Designing a minibinder against a SirA family protein

The starting design is an 80-residue minibinder that rests its third and fifth helices against the target, a SirA family protein from Bacillota.

Target sequence: MEAVVDARGLMCPEPVLLTRRELQRLKKGKVRVIVDAAAARDNVTRLAQHEGWRVSVREEGNTWLLILEKD

Starting binder sequence: SRRESLERIPEELREIAEEFLEENGYDFGEADFEDGDFMMDFLEYMAKKGKTTEEARKALRKFYGEEMVERLVEVFEIFQ

Backbone model:
Amino acid sequence: MEAVVDARGLMCPEPVLLTRRELQRLKKGKVRVIVDAAAARDNVTRLAQHEGWRVSVREEGNTWLLILEKD
Amino acid sequence: SRRESLERIPEELREIAEEFLEENGYDFGEADFEDGDFMMDFLEYMAKKGKTTEEARKALRKFYGEEMVERLVEVFEIFQ
């Protein structure tokens, strides 16, 4: 199961809440989250790890792509 | 500013904010309740210390409008 969450332009706590909704819906798989603020990057990472998902981060210009994975 | 934000904390909640700062290695100059990273740390700390949803909502109403408070309460409940 895969999903994409585009959270660019959103302020705390919206990136976290959108991401959590998808993690709960999928329960496992891969979720790609796009953010454009360092706080969103850090907070989505914190949420994902709390829910047992692995996080890898890619920086592209002024945006970050977070790849969340859970087996 | 960070100092102004900390001084706006109601007296009844200032103690838990100070405990949070000390336990997590922040000094008082680093407190910024409008910063998303700091805000998330504080929410998680309140949940860890066993604060109720209503206690968290009361604290958050001092700094945020009603719609934002309810969204932050949703985050707080994740960490309860």

All structures and binding outcomes here are computed predictions, so experiments might show something different.

On binder helix 3, M39 and M40 lie against target C12, V16 and N43, while D41 forms a salt bridge with target R46. Helix 5 covers target P13 and L17, pairs its R71 with target E14, and reaches target R20, L47 and H50 through I78 and F79. Each round makes one mutation in the baseline, the best binder so far.

Could L72→K give the binder a tighter hold on the target? No, the predicted hold is looser. L72 on helix 5 rests against target P13, and with lysine there the binder has no reliable placement. Putting a charge against proline's nonpolar ring is probably costly, so L72 stays.

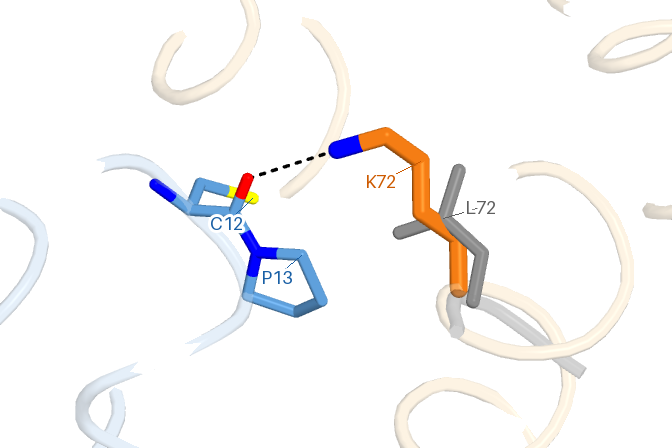
L72→K is shown near target C12 and P13, with the old side chain gray, the new one orange and the target residues blue. Here and below, any dashes link polar atoms that lie close in one sampled model; some don't hold up in repeat predictions, and the text doesn't count them.

If E74→S were adopted, would it be worth keeping? No, predicted binding declines. E74 on helix 5 leans on target L17, and the serine variant cannot be positioned with confidence. Serine may be too short to supply the packing that glutamate's carbon stem provides. The baseline keeps E74.

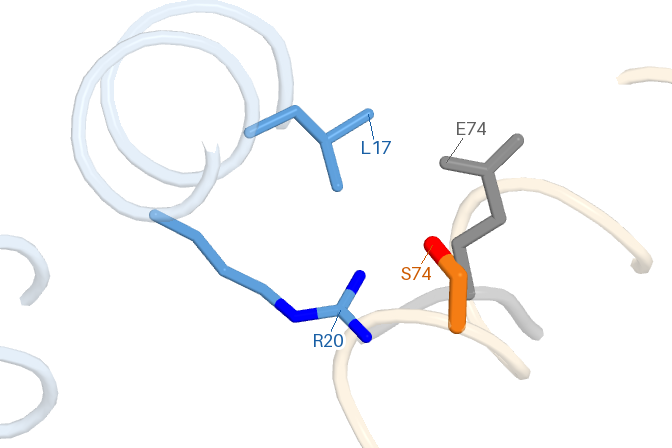
E74→S is shown with target L17 and R20.

Would L72→F strengthen the binder's grip? Yes, the modelled grip is stronger. Leucine touches only target P13, whereas phenylalanine covers both C12 and P13, suggesting that a larger nonpolar surface suits this target loop. Nearby, binder M40 replaces M39 against target C12, binder G36 loses its backbone hydrogen bond to target N43, and binder D37 no longer sits close to the like-charged target D42. These shifts may also matter. F72 joins the baseline.

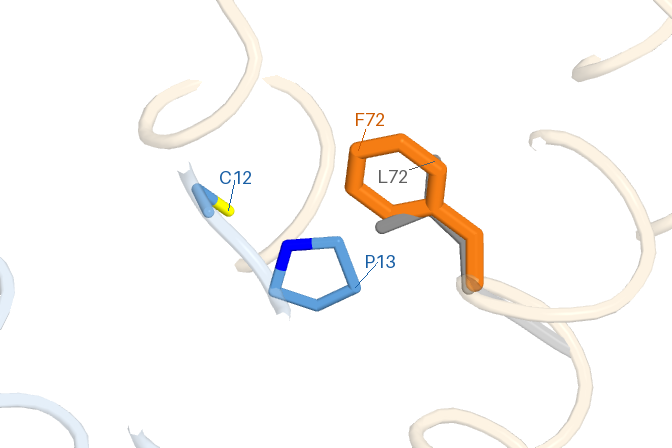
L72→F is shown with target C12 and P13.

How does R71→E alter the way the binder recognises the target? Predicted recognition worsens. R71 on helix 5 lies across target P13 and L17 and forms a salt bridge with target E14. The variant has no dependable bound arrangement, plausibly because an attractive pair becomes two negative charges. R71 stays.

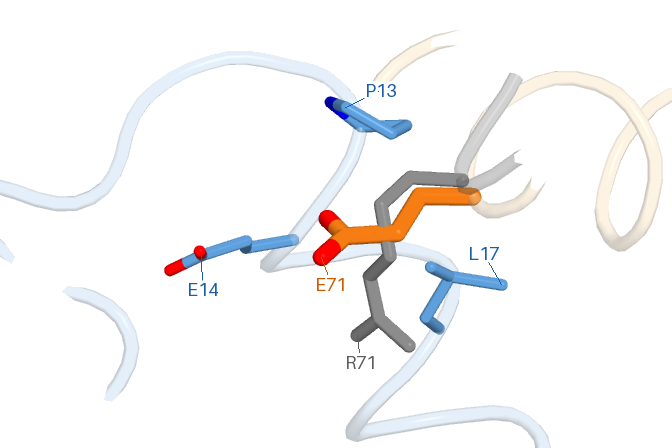
R71→E is shown with target P13, E14 and L17.

How would you describe the impact of R71→G on binding? Negative, according to the prediction. Glycine has no side chain to pair with target E14 or cover P13 and L17, and the binder's position again becomes uncertain. Avoiding repulsion is apparently not enough, and glycine may also loosen the helix. The mutation is dropped.

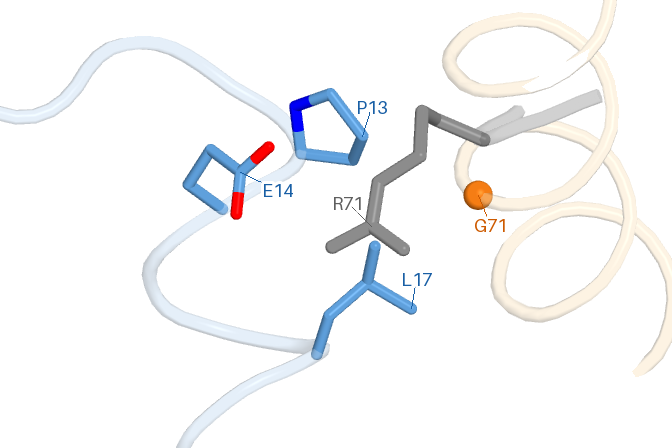
R71→G is shown with target P13, E14 and L17.

Would E44→V hurt the binder's grip? No, it is predicted to improve it greatly. In the baseline, E44 on helix 3 forms a salt bridge with target R46, and valine packs against that arginine instead. Binder F79 also gains contact with R46, while binder M40 loses touch with target N43. Arginine offers a carbon stem as well as a charge, and with binder D41 available for the charge, nonpolar cover may be worth more than a second acid. V44 is carried forward alongside F72.

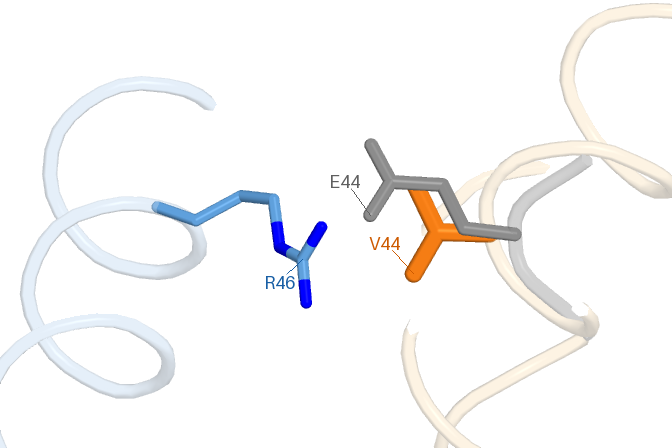
E44→V is shown with target R46.

Could F72→V tighten the hold? No, the computed hold is much looser. Valine still touches target P13 but gives up the contact that phenylalanine makes with C12. This supports the idea that the position needs enough nonpolar bulk to span both. F72 stays.

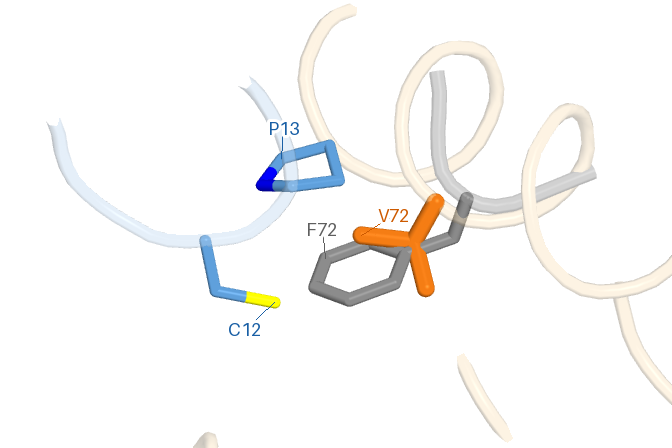
F72→V is shown with target C12 and P13.

Would D41→N be worth keeping for binding purposes? Not especially, as predicted binding barely changes. On helix 3, the salt bridge to target R46 becomes a hydrogen bond. Asparagine is about the size of aspartate, so a well-placed polar contact seems to serve even without the charge. The baseline retains D41.

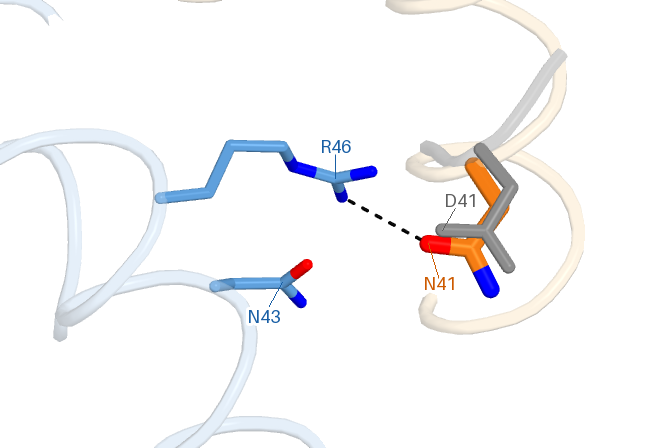
D41→N is shown with target N43 and R46.

Would F79→Q strengthen the grip? No, it sharply weakens the predicted grip. F79 on helix 5 nestles among target R46, L47 and H50, and no convincing complex emerges with glutamine. A flexible polar side chain probably cannot replace the ring's broad packing surface. F79 stays.

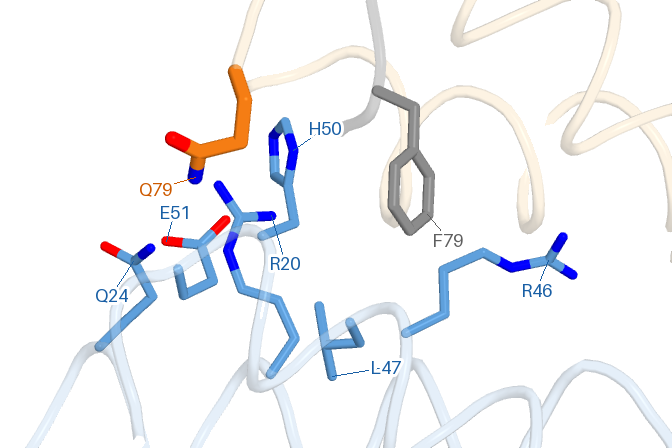
F79→Q, with the variant laid onto the earlier design's pose, is shown among target residues including R46, L47 and H50.

How does E30→N alter recognition of the target? Modelled recognition is essentially unchanged. Position 30 lies in a binder loop where neither side chain makes lasting contact with the target, which likely explains the indifference. The mutation is not adopted.

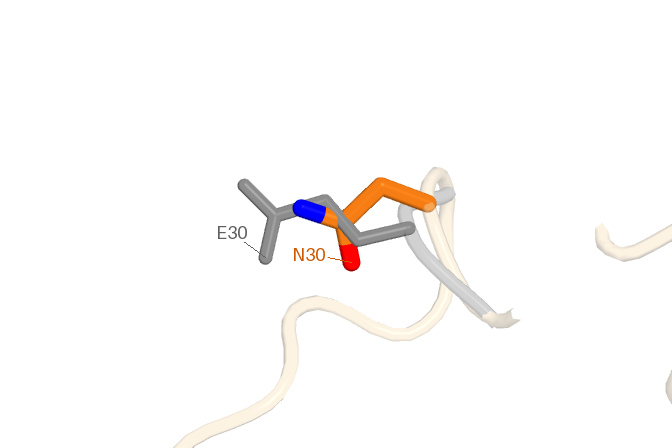
E30→N is shown with no target residue close enough to draw.

What impact does D37→G have on binding? A negligible one, by the prediction. D37 on helix 3 rests on target A39, while glycine only grazes target C12, A39 and N43. Binder M40 picks up contacts with target V16 and N43, perhaps offsetting the missing side chain. The baseline keeps D37.

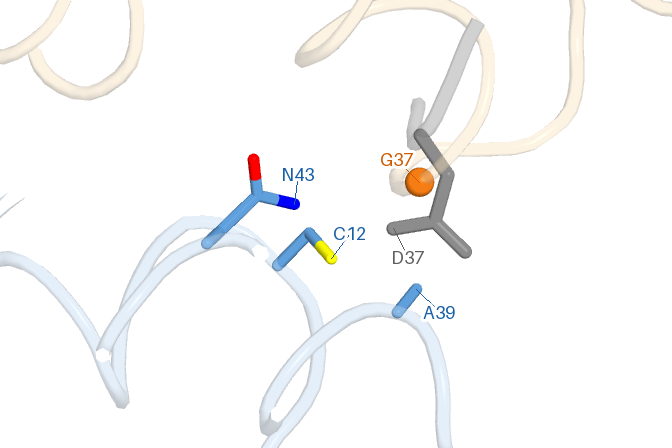
D37→G is shown with target C12, A39 and N43.

Would D41→E hurt the grip? Yes, binding is expected to weaken. Glutamate keeps the charge, yet it loses the salt bridge to target R46 and finds no other stable partner on the target. Since asparagine is tolerated here, length appears to matter more than charge, and one extra carbon may misplace the polar tip. D41 stays.

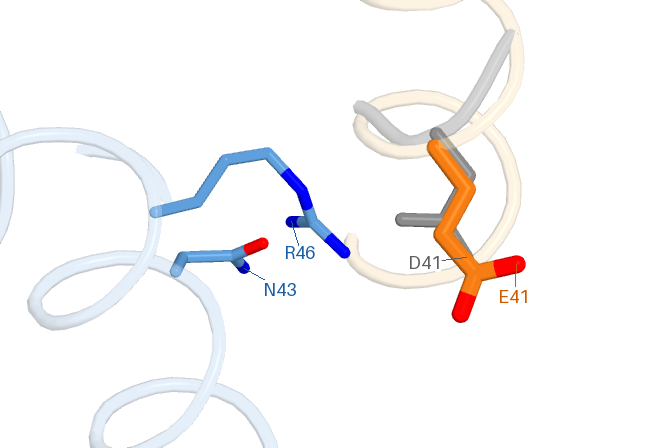
D41→E is shown with target N43 and R46.

Could R71→F give a tighter hold? No, the predicted hold is far looser. In the current baseline, R71 pairs with target E14 and touches L17. Phenylalanine lies against target P13 and L17 but cannot form the salt bridge, and packing alone seems a poor substitute. The mutation is set aside.

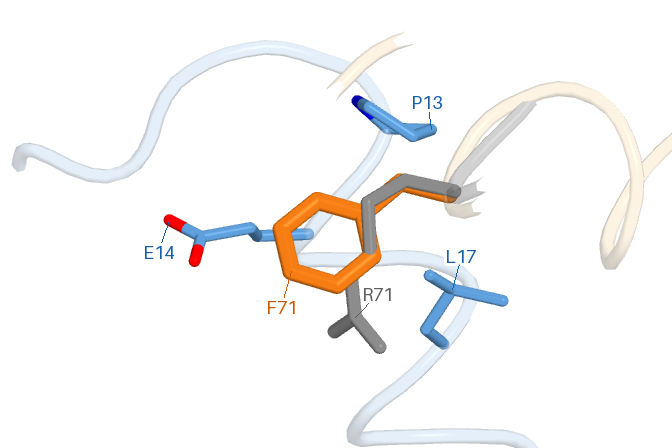
R71→F is shown with target P13, E14 and L17.

If R71→A were adopted, would it earn its place? No, computed binding falls steeply. Alanine touches only target P13, leaving both E14 and L17 out of reach. Glutamate, glycine, phenylalanine and alanine all lack arginine's positive charge, which points to the pairing with target E14 as the shared loss. R71 stays.

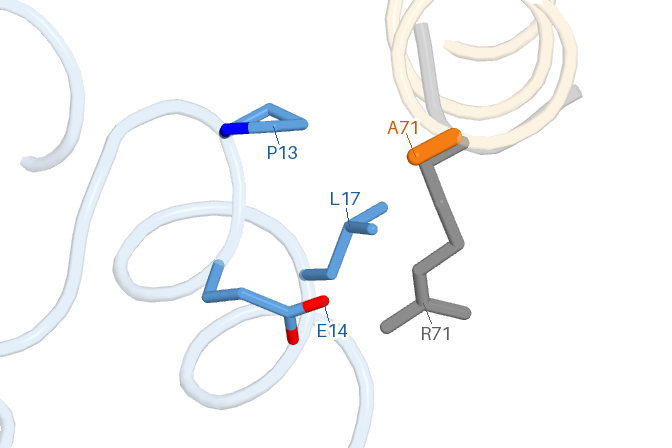
R71→A is shown with target P13, E14 and L17.

Would F79→R strengthen how the binder grips the target? No, the modelled grip is much weaker. The ring that sits against target R46, L47 and H50 is gone, and the variant cannot be placed reliably. As with glutamine, lost aromatic packing is a likely cause, and a positive charge near target R46 may add to the cost. The baseline is unchanged.

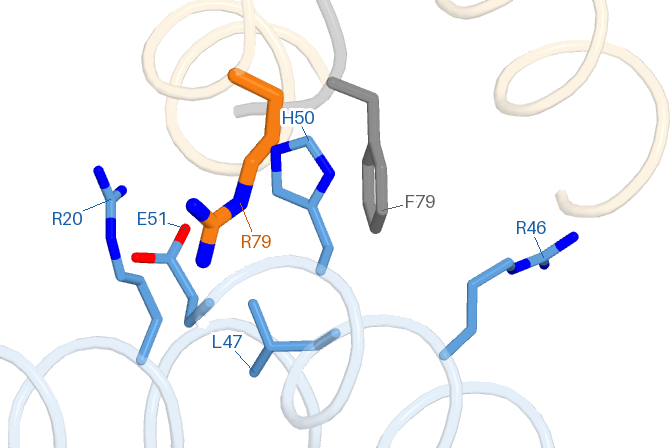
F79→R, with the variant laid onto the earlier design's pose, is shown among target residues including R46, L47 and H50.

How does E74→Q affect recognition? Predicted recognition stays about the same. Glutamate rests on target L17, while glutamine only brushes it. Taken with the serine result on an earlier baseline, this suggests that length or helix-forming tendency counts for more than charge, though the contacts do not settle why. E74 is retained.

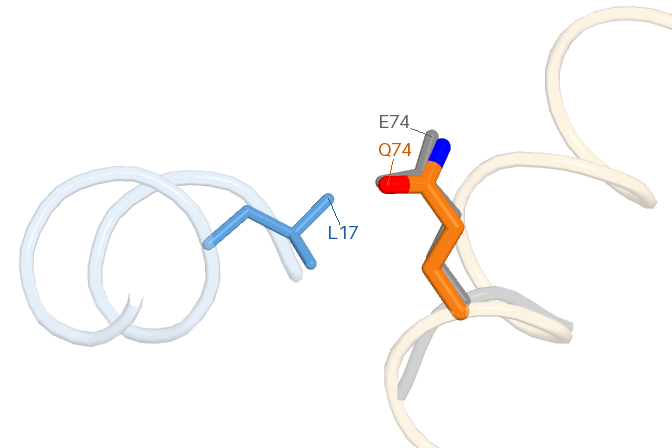
E74→Q is shown with target L17.

How would you describe the impact of F79→Y on binding? Positive, according to the prediction. Like phenylalanine, tyrosine holds a ring against target R46 and H50, but at target L47 a hydrogen bond to the backbone takes the place of packing. The added hydroxyl probably anchors a ring that already fits. Y79 enters the baseline.

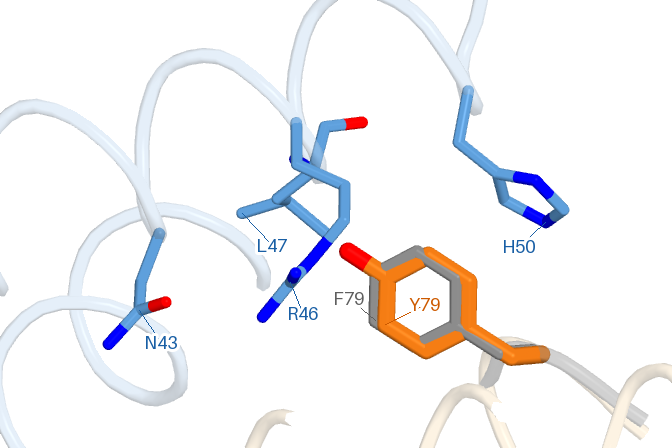
F79→Y is shown with target N43, R46, L47 and H50.

The best design overall combines E44→V, L72→F and F79→Y. It is predicted to bind far better than the starting design, and its interface is modelled with confidence.

Final binder sequence: SRRESLERIPEELREIAEEFLEENGYDFGEADFEDGDFMMDFLVYMAKKGKTTEEARKALRKFYGEEMVERFVEVFEIYQ

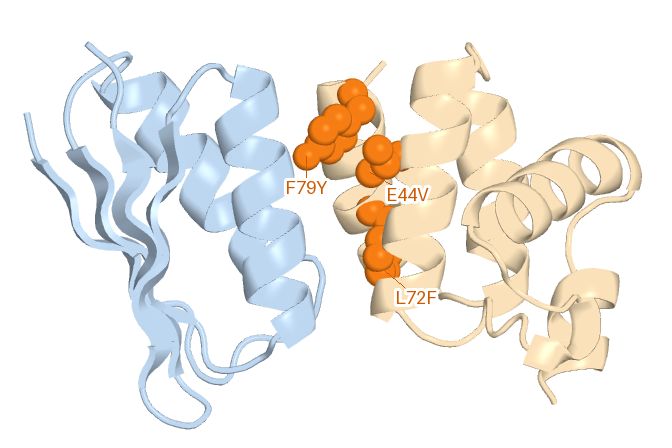
The whole final complex is shown with the target pale blue, the binder pale orange and the side chains changed from the start as orange spheres.

The predictions favor a binder whose helix 5 offers a large nonpolar ring at position 72, spanning target C12 and P13, and an arginine at 71, paired with target E14. At 79 they favor an aromatic ring against target R46 and H50, with tyrosine, which also bonds to the target L47 backbone, the best of those tried. On helix 3 they favor a division of labor around target R46, with valine at binder position 44 for packing and a short polar residue, aspartate or asparagine, at 41. Binder M40, V75 and I78 add further packing, although no round tests them.

Predicted binding tolerates asparagine at binder position 30, glycine at 37 and glutamine at 74. The changes the predictions argue against are replacing the arginine at 71, putting lysine or valine at 72, removing the ring at 79, lengthening 41 to glutamate and shortening 74 to serine.